# Reshaping an antibody's contacts with acylphosphatase

The target, a bacterial acylphosphatase: MRYKVRFEGIVQGVGFRYEVYQIATQLKLTGWVRNEMDGSVLCEVQGTNKKIEYLINHLYQVPRFQIDSVIKEEIPIKNESSFRMAN

The starting antibody Fv: VH: EVQLVESGAEVKKPGSSVKVSCMASGGNFNKLIISWVRQAPGQGLEWMGGIIPEVDVENYAQKFQGRVTITADASTSTVYMELSSLRSEDTAVYYCARVFEGGNSTGFTSPLDVWGQGTTVTVSS VL: QSALTQPASLSGSPGQSITISCSGSSSNIGGGFYVSWYQQHPGKAPKLIIYDDSKRPSGVSDRLSGSKSGTTASLTISGLQAEDEADYYCSSPDSDPLLVFGGGTKLTVL

Predicted complex (target, then binder):
């Protein structure tokens, strides 16, 4: 499965994008994450549903992040070999 | 609450393999994250790798990639670390440890709050 | 050579305070990561004493405190007691290995 995921809240300037990159890489997920001009963080993430849910649940557990909403939309799969930070 | 108990000491010859077990009790095994850390005699701590049993994912330090295999058996609440092609410099105490999830770090970069008692592996010719 | 640099040994007298330094780089401590500290008595497994730079797990004495500035973390032990005699390791996330440890500091209480 591949999802476009939008994180809203206190998610910029707190290391959120890098933490998404770190845990997604550890989980062997593919995709990318970037900061958006409106203060949100957008990512595309591909892997099993179980791993993607694990990623999102763990981000909620990080004390320095405040996630007010998560908007998840299924999108077509892509051929990628890694997870990266996009600008 | 959570306790980790490791298998007994091993004496091995160069070129062989060792498989150390780490039995967890007192918690939900499928929610644990376990790392393996070794300590050579008189030396410091060295992270080798770890496993997230819930999603069946392993990560290894590049230094050990290709020689270490970490597995989990939920039916026995046990994690295993197997190190192959042993050399004398692999002589160390091998610890399993639970990854702490109550802080700002996540996954294998988080600190280790519960440790096994350690397994001494001696590699001698 | 360890990715995190600690003094090899330190000593202090009962009742004094000591500070153990841990110097890293931009790939670890300086990258906005959170430092942890471990205490290890001879023949025992390490014990987590500080996480998130300065927080103590339940059951750890408030005589132990942690701080971080730039690429350097510090562990301060106040009111030194004989039981504080141990090896101390700092730790930080990094790229490879994902978790790095300092070389350790042997603390002697004289």
């Amino acid at each position: 499965m591949r999802y476009k995921v939008r994180f809203e809240g206190i998610v910029q300037g707190v290391g959120f994008r890098y933490e998404v990159y770190q845990i997604a890489t550890q989980l062997k997920l593919t995709g990318w994450v970037r900061n958006e001009m409106d203060g949100s963080v957008l990512c595309e993430v591909q892997g099993t549903n179980k791993k993607i849910e694990y990623l999102i649940n763990h981000l909620y557990q990080v004390p320095r992040f405040q996630i007010d909403s998560v908007i998840k939309e299924e999108i077509p799969i892509k051929n990628e070999s890694s997870f990266r930070m996009a600008n | 609450e959570v306790q980790l108990v490791e298998s007994g000491a091993e004496v091995k010859k160069p070129g062989s393999s060792v498989k150390v077990s780490c039995m967890a009790s007192g918690g939900n095994f499928n929610k644990l994250i376990i790392s393996w850390v070794r300590q050579a005699p008189g030396q410091g701590l060295e992270w080798m790798g770890g496993i997230i049993p819930e999603v069946d994912v392993e990560n290894y330090a590049q230094k050990f990639q290709g020689r270490v295999t970490i597995t989990a058996d939920a039916s026995t609440s046990t994690v295993y670390m197997e190190l192959s092609s042993l050399r004398s410099e692999d002589t160390a105490v091998y610890y399993c440890a639970r990854v702490f999830e109550g802080g700002n770090s996540t996954g294998f970069t988080s600190p280790l709050d519960v440790w096994g008692q350690g397994t001494t592996v001696t590699v001698s010719s | 050579q360890s990715a995190l640099t600690q003094p090899a040994s330190l000593s202090g007298s009962p009742g004094q305070s000591i500070t153990i330094s841990c110097s890293g780089s931009s790939s670890n401590i300086g990258g906005g990561f959170y430092v942890s500290w471990y205490q290890q008595h001879p023949g025992k497994a390490p014990k987590l004493i500080i996480y998130d730079d300065s927080k103590r797990p339940s059951g750890v004495s408030d005589r132990l405190s942690g701080s971080k500035s730039g690429t350097t973390a510090s562990l301060t032990i106040s009111g030194l007691q004989a039981e504080d005699e141990a090896d101390y390791y700092c730790s930080s996330p990094d790229s490879d290995p994902l978790l790095v440890f300092g070389g350790g500091t042997k603390l002697t209480v004289l």

The site spans two helical stretches of the target, one bearing Y18, E19, Q22, I23, Q26 and L27, the other K50, K51, Y54 and H58. Loops add K28, V62, P63 and R64.

Numbering is sequential along each chain, and antibody residues are marked heavy-chain or light-chain. Every structure here, and every gain, loss or tie, is a computed estimate rather than a measurement. Each trial modifies the baseline, the best design so far.

## 1. Heavy-chain V55→W and N104→V

Suppose both replacements are made: what happens to binding? It is predicted to weaken sharply.

In CDR-H2, heavy-chain V55 nestles against target K50, K51 and Y54. Tryptophan instead meets target E53, Y54 and N57, and the antibody shifts, suggesting the ring is too large. In CDR-H3, valine gives up heavy-chain N104's hydrogen bonds to target R64. Either change could be costly.

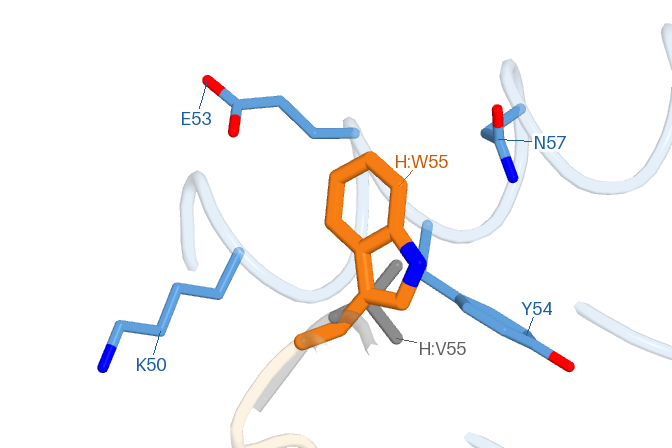
Heavy-chain V55→W near target K50, E53, Y54 and N57, with the old binder laid onto the new pose (old side chain gray, new orange, target blue). In every panel, a dashed line is a polar contact in that particular model; the description keeps to bonds found in a majority of the models.

## 2. Heavy-chain I52→H and E58→A

Is this variant a stronger binder than the baseline? No, it is predicted to be weaker.

Histidine keeps heavy-chain I52's contact with target Y54, and the alanine's backbone gains a hydrogen bond to target K28. Farther away, heavy-chain N104 lets go of target R64. The more polar histidine may suit Y54 less well, but its effect isn't isolated.

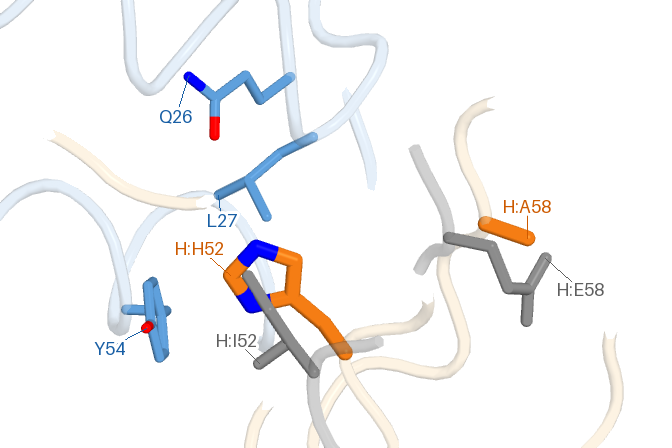
Heavy-chain I52→H and E58→A, with target Q26, L27 and Y54.

## 3. Heavy-chain I52→L and F108→D

Does this pair improve affinity? No, predicted affinity is poorer.

Leucine still rests against target Y54. Aspartate preserves heavy-chain F108's backbone hydrogen bond to target Q26 but not its packing there, and light-chain L98 also loses Q26. A charge with no partner may be unwelcome here.

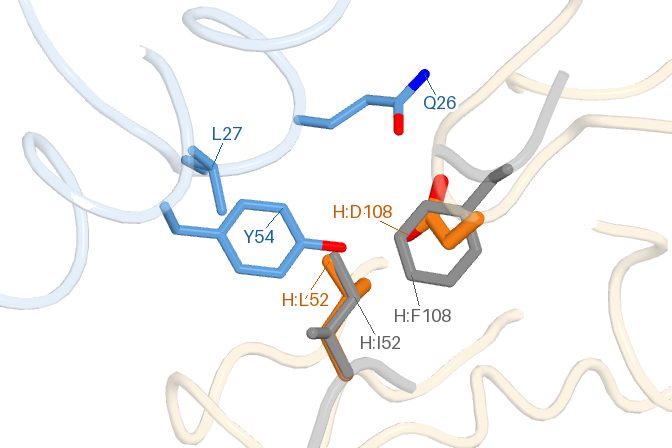
Heavy-chain F108→D and I52→L, with target Q26, L27 and Y54.

## 4. Heavy-chain V55→E and E58→W

Do these replacements make the association less stable? Yes, much less stable in the prediction.

The variant has no reliable docked position, so its contacts can't be read. Glutamate might seem a match for target K50 and K51, but it replaces a snug nonpolar valine. The tryptophan, placed where heavy-chain E58 only grazes target K28, could also be responsible.

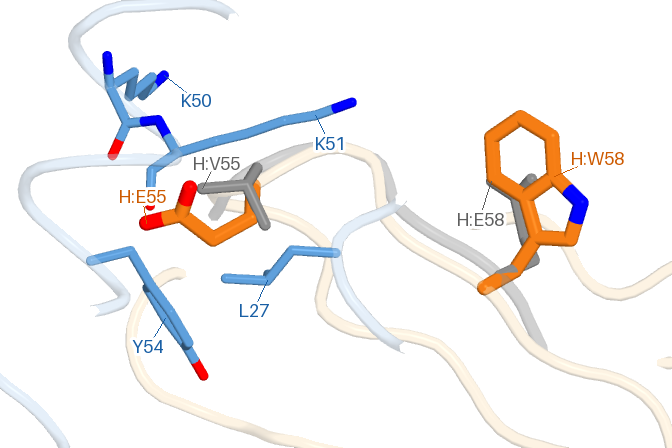
Heavy-chain V55→E and E58→W laid onto the earlier design's pose, with target L27, K50, K51 and Y54.

## 5. Heavy-chain G102→D and G103→R

Is this variant an improvement for binding? No, it is predicted to be on par.

Both CDR-H3 glycines brush target P63, and neither charged replacement finds a lasting partner. Heavy-chain N104 loses its hydrogen bonds to target R64, which suggests those bonds are dispensable. The baseline stays.

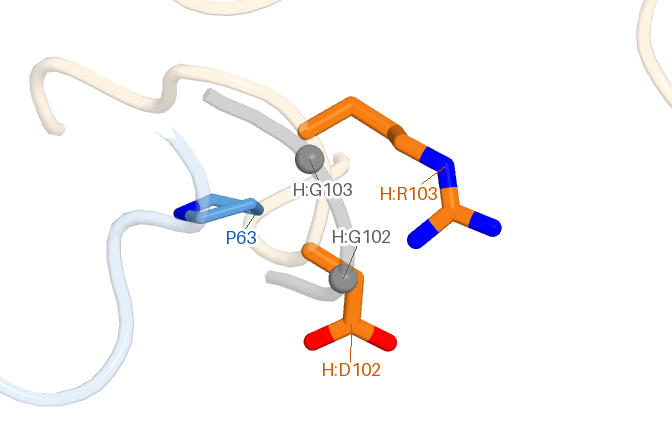
Heavy-chain G103→R and G102→D, with target P63.

## 6. Heavy-chain T106→G and F108→L

Stronger or weaker: which describes this variant's binding? Stronger, by the prediction, and both replacements enter the baseline.

Heavy-chain T106 hydrogen-bonds to target E19, and glycine does so through its backbone. Leucine keeps the backbone bond to target Q26 without the phenylalanine's packing. These contacts don't explain the gain, though a leaner, more flexible loop may settle more easily against the helix.

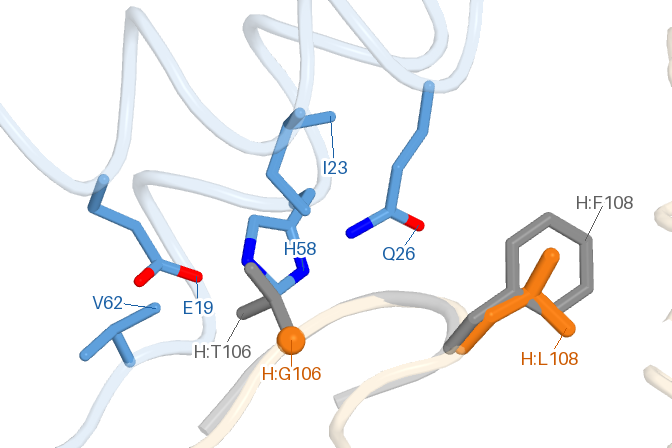
Heavy-chain T106→G and F108→L, with target E19, I23, Q26, H58 and V62.

## 7. Heavy-chain G106→Y and G107→P

If these replacements go in, how does binding respond? It likely weakens.

Tyrosine trades the backbone bond to target E19 for packing against E19, Q22 and I23. Proline presses on target I23 and Y54, where glycine makes only glancing contact with the site. Meanwhile, heavy-chain N104 loosens its hold on target R64. Replacing neighboring glycines with rings may strain the loop.

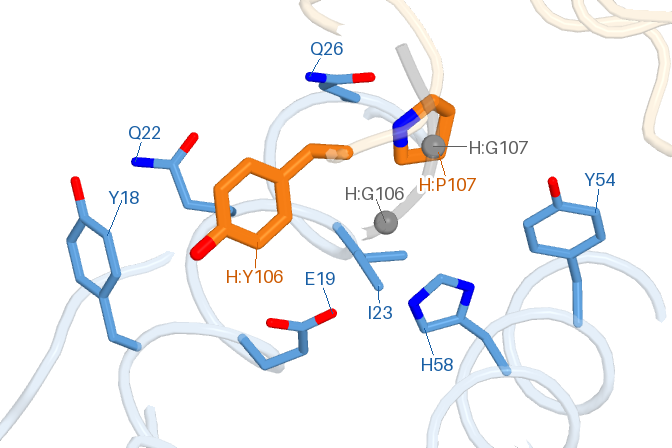
Heavy-chain G106→Y and G107→P, with target E19, Q22, I23 and Y54 among the residues shown.

## 8. Heavy-chain V55→Y and light-chain F33→G

Does this variant bind more strongly than the baseline? No, its modelled binding is far weaker.

Tyrosine retains valine's partners, target K50, K51 and Y54, but heavy-chain I52 and E54 lose their packing against Y54, as though crowded out. In CDR-L1, glycine removes the ring lying against target Y18. New backbone bonds to Y18 from light-chain S27 and P93 apparently don't compensate.

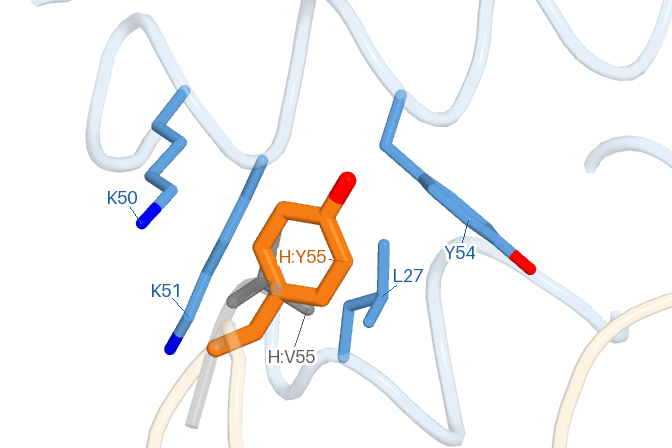
Heavy-chain V55→Y, with target L27, K50, K51 and Y54.

## 9. Heavy-chain N59→S and G106→R

Do these replacements give better affinity? No, computed affinity is far poorer.

The shorter serine loses heavy-chain N59's hydrogen bond to the backbone of target Q26. Arginine forms no salt bridge with target E19, instead reaching I23, Q61 and V62 and bonding to Q61's backbone. Glycine's bond to E19 disappears, as do heavy-chain N104's bonds to target R64. The new contacts seem a poor exchange.

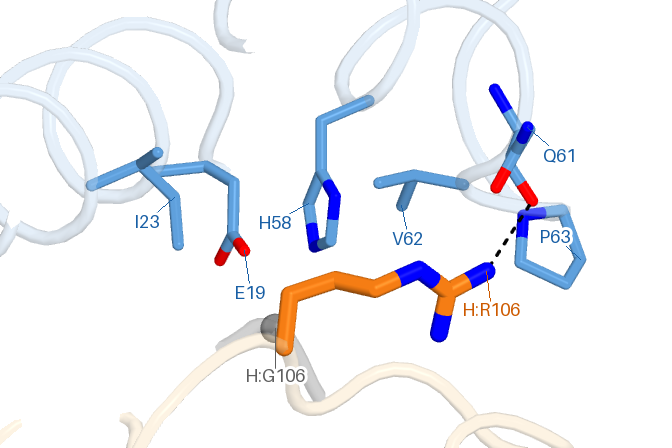
Heavy-chain G106→R, with target E19, I23, Q61 and V62 among the residues shown.

## 10. Heavy-chain N59→R and G106→P

Does this pair destabilize the association? No, predicted stability is about the same, and the baseline stays.

Arginine swaps the bond to target Q26's backbone for one to T25's, and leans on K28. Proline loses glycine's bond to target E19 but fits against E19, Q22 and I23, with a backbone bond to Q26. Flexibility at heavy-chain 106 therefore seems optional, at least in this pairing.

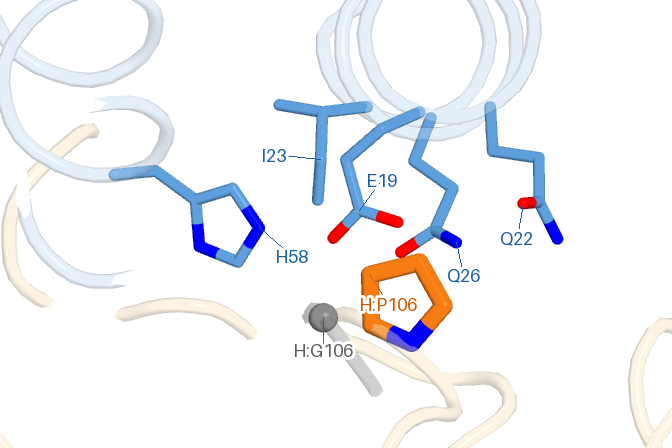
Heavy-chain G106→P, with target E19, Q22, I23, Q26 and H58.

## 11. Heavy-chain E54→W and G107→D

Does this variant improve on the baseline's binding? No, it is a large predicted step backward.

Tryptophan keeps contact with target Y54 but loses heavy-chain E54's backbone bond to target K50. Aspartate hydrogen-bonds to target Q26, yet sits against nonpolar I23 and close to negatively charged E19. Repulsion plausibly contributes, alongside the lost bond to K50.

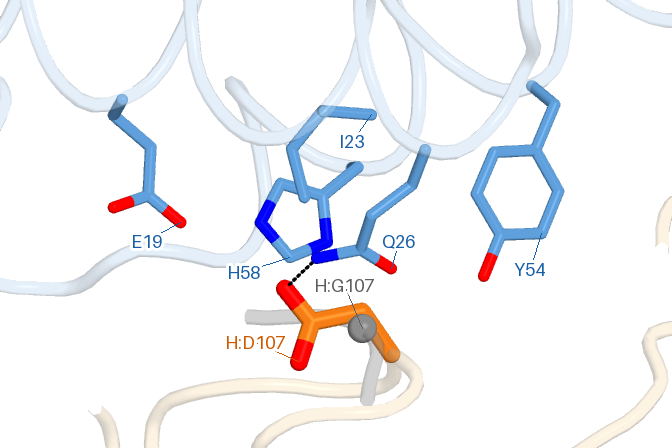
Heavy-chain G107→D, with target E19, I23, Q26, Y54 and H58.

## 12. Heavy-chain T109→N and light-chain D94→G

Is binding stronger or weaker with this pair? It is predicted to be stronger, so both are carried forward.

Heavy-chain T109 only skims target Q22 and Q26, while asparagine hydrogen-bonds to Q26. Amides pair well because each can donate and accept hydrogen bonds. In CDR-L3, glycine removes a charge with no lasting target partner and lightly touches target Q22. Either could supply the gain.

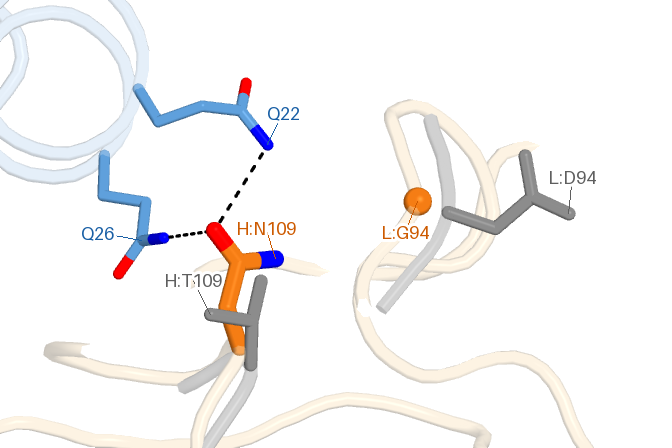
Heavy-chain T109→N and light-chain D94→G, with target Q22 and Q26.

## 13. Heavy-chain V57→I and S105→N

Suppose these are introduced: what becomes of binding? Probably little changes, and neither is kept.

Isoleucine covers the same target residues as valine: L27, K28 and K51. Asparagine, like serine, stays at the fringe of target E19, and also brushes H58. Both replacements preserve the local chemistry, which fits the tie.

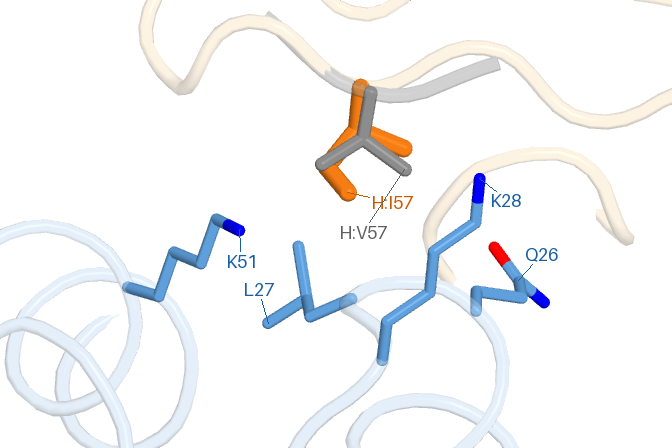
Heavy-chain V57→I, with target Q26, L27, K28 and K51.

## 14. Heavy-chain S105→G and G107→L

Is this a stronger binder than the baseline? Yes, stronger in the prediction, and it becomes the baseline.

Heavy-chain G107 hardly reaches target I23 and Q26. Leucine settles against I23, Q26, L27 and Y54, spanning both helices without aspartate's charge or proline's backbone constraint. That nonpolar fit is a likely explanation, though the new glycine, only lightly touching target E19, V62 and R64, may help the loop adjust.

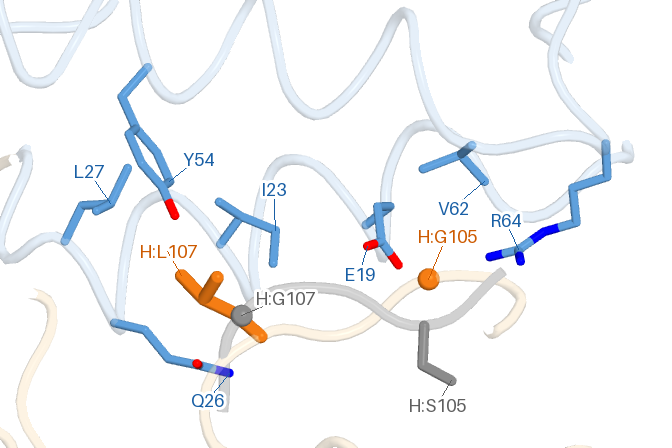
Heavy-chain G107→L and S105→G, with target I23, Q26, L27 and Y54 among the residues shown.

## 15. Heavy-chain G106→D and light-chain L98→H

Does this pair raise affinity? No, expected affinity is poorer.

Aspartate replaces glycine's bond to target E19 with a like charge beside it, although it gains contacts with I23 and Q26. Histidine largely gives up light-chain L98's packing against target Q26, and heavy-chain L107 loses target L27. Repulsion and looser packing may both matter.

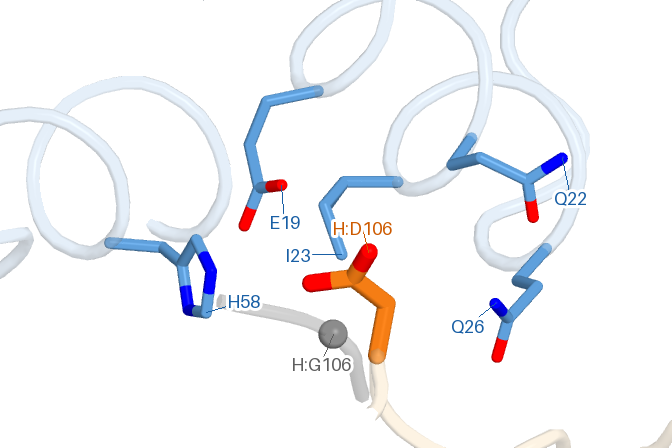
Heavy-chain G106→D, with target E19, Q22, I23, Q26 and H58.

## What this target wants

The best design comes from trial 14, combining heavy-chain S105→G, T106→G, G107→L, F108→L and T109→N with light-chain D94→G. It is predicted to bind far better than the start, with a confidently modelled interface.

Its sequence: VH: EVQLVESGAEVKKPGSSVKVSCMASGGNFNKLIISWVRQAPGQGLEWMGGIIPEVDVENYAQKFQGRVTITADASTSTVYMELSSLRSEDTAVYYCARVFEGGNGGLLNSPLDVWGQGTTVTVSS VL: QSALTQPASLSGSPGQSITISCSGSSSNIGGGFYVSWYQQHPGKAPKLIIYDDSKRPSGVSDRLSGSKSGTTASLTISGLQAEDEADYYCSSPGSDPLLVFGGGTKLTVL

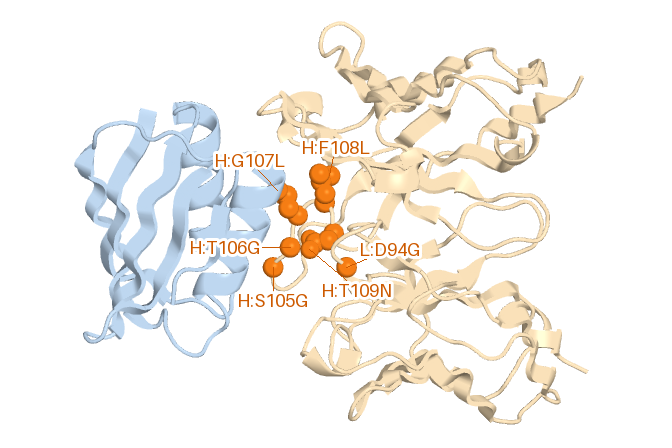
The final complex, with the target pale blue, the binder pale orange and side chains that differ from the start as orange spheres.

Because replacements come in pairs, single-position preferences are inferences. The predictions favor compact nonpolar side chains in CDR-H2: heavy-chain I52 and V55 against target Y54, and valine or isoleucine at 57 against target L27. Hydrogen bonds from heavy-chain E54, E58 and N59 to target K50, K28 and Q26, respectively, surround that core.

In CDR-H3, they favor glycine at heavy-chain 106, with proline apparently tolerated, and leucine at 107 between the helices. Target Q26 is a hub, met by the backbone of heavy-chain L108, the amide of heavy-chain N109 and the side chain of light-chain L98. Light-chain F33 covers target Y18, while heavy-chain N104's bonds to target R64 appear more negotiable.

The predictions argue against bulky rings or glutamate at heavy-chain 55, large side chains at 106, and aspartate at 106 through 108, particularly where it approaches target E19.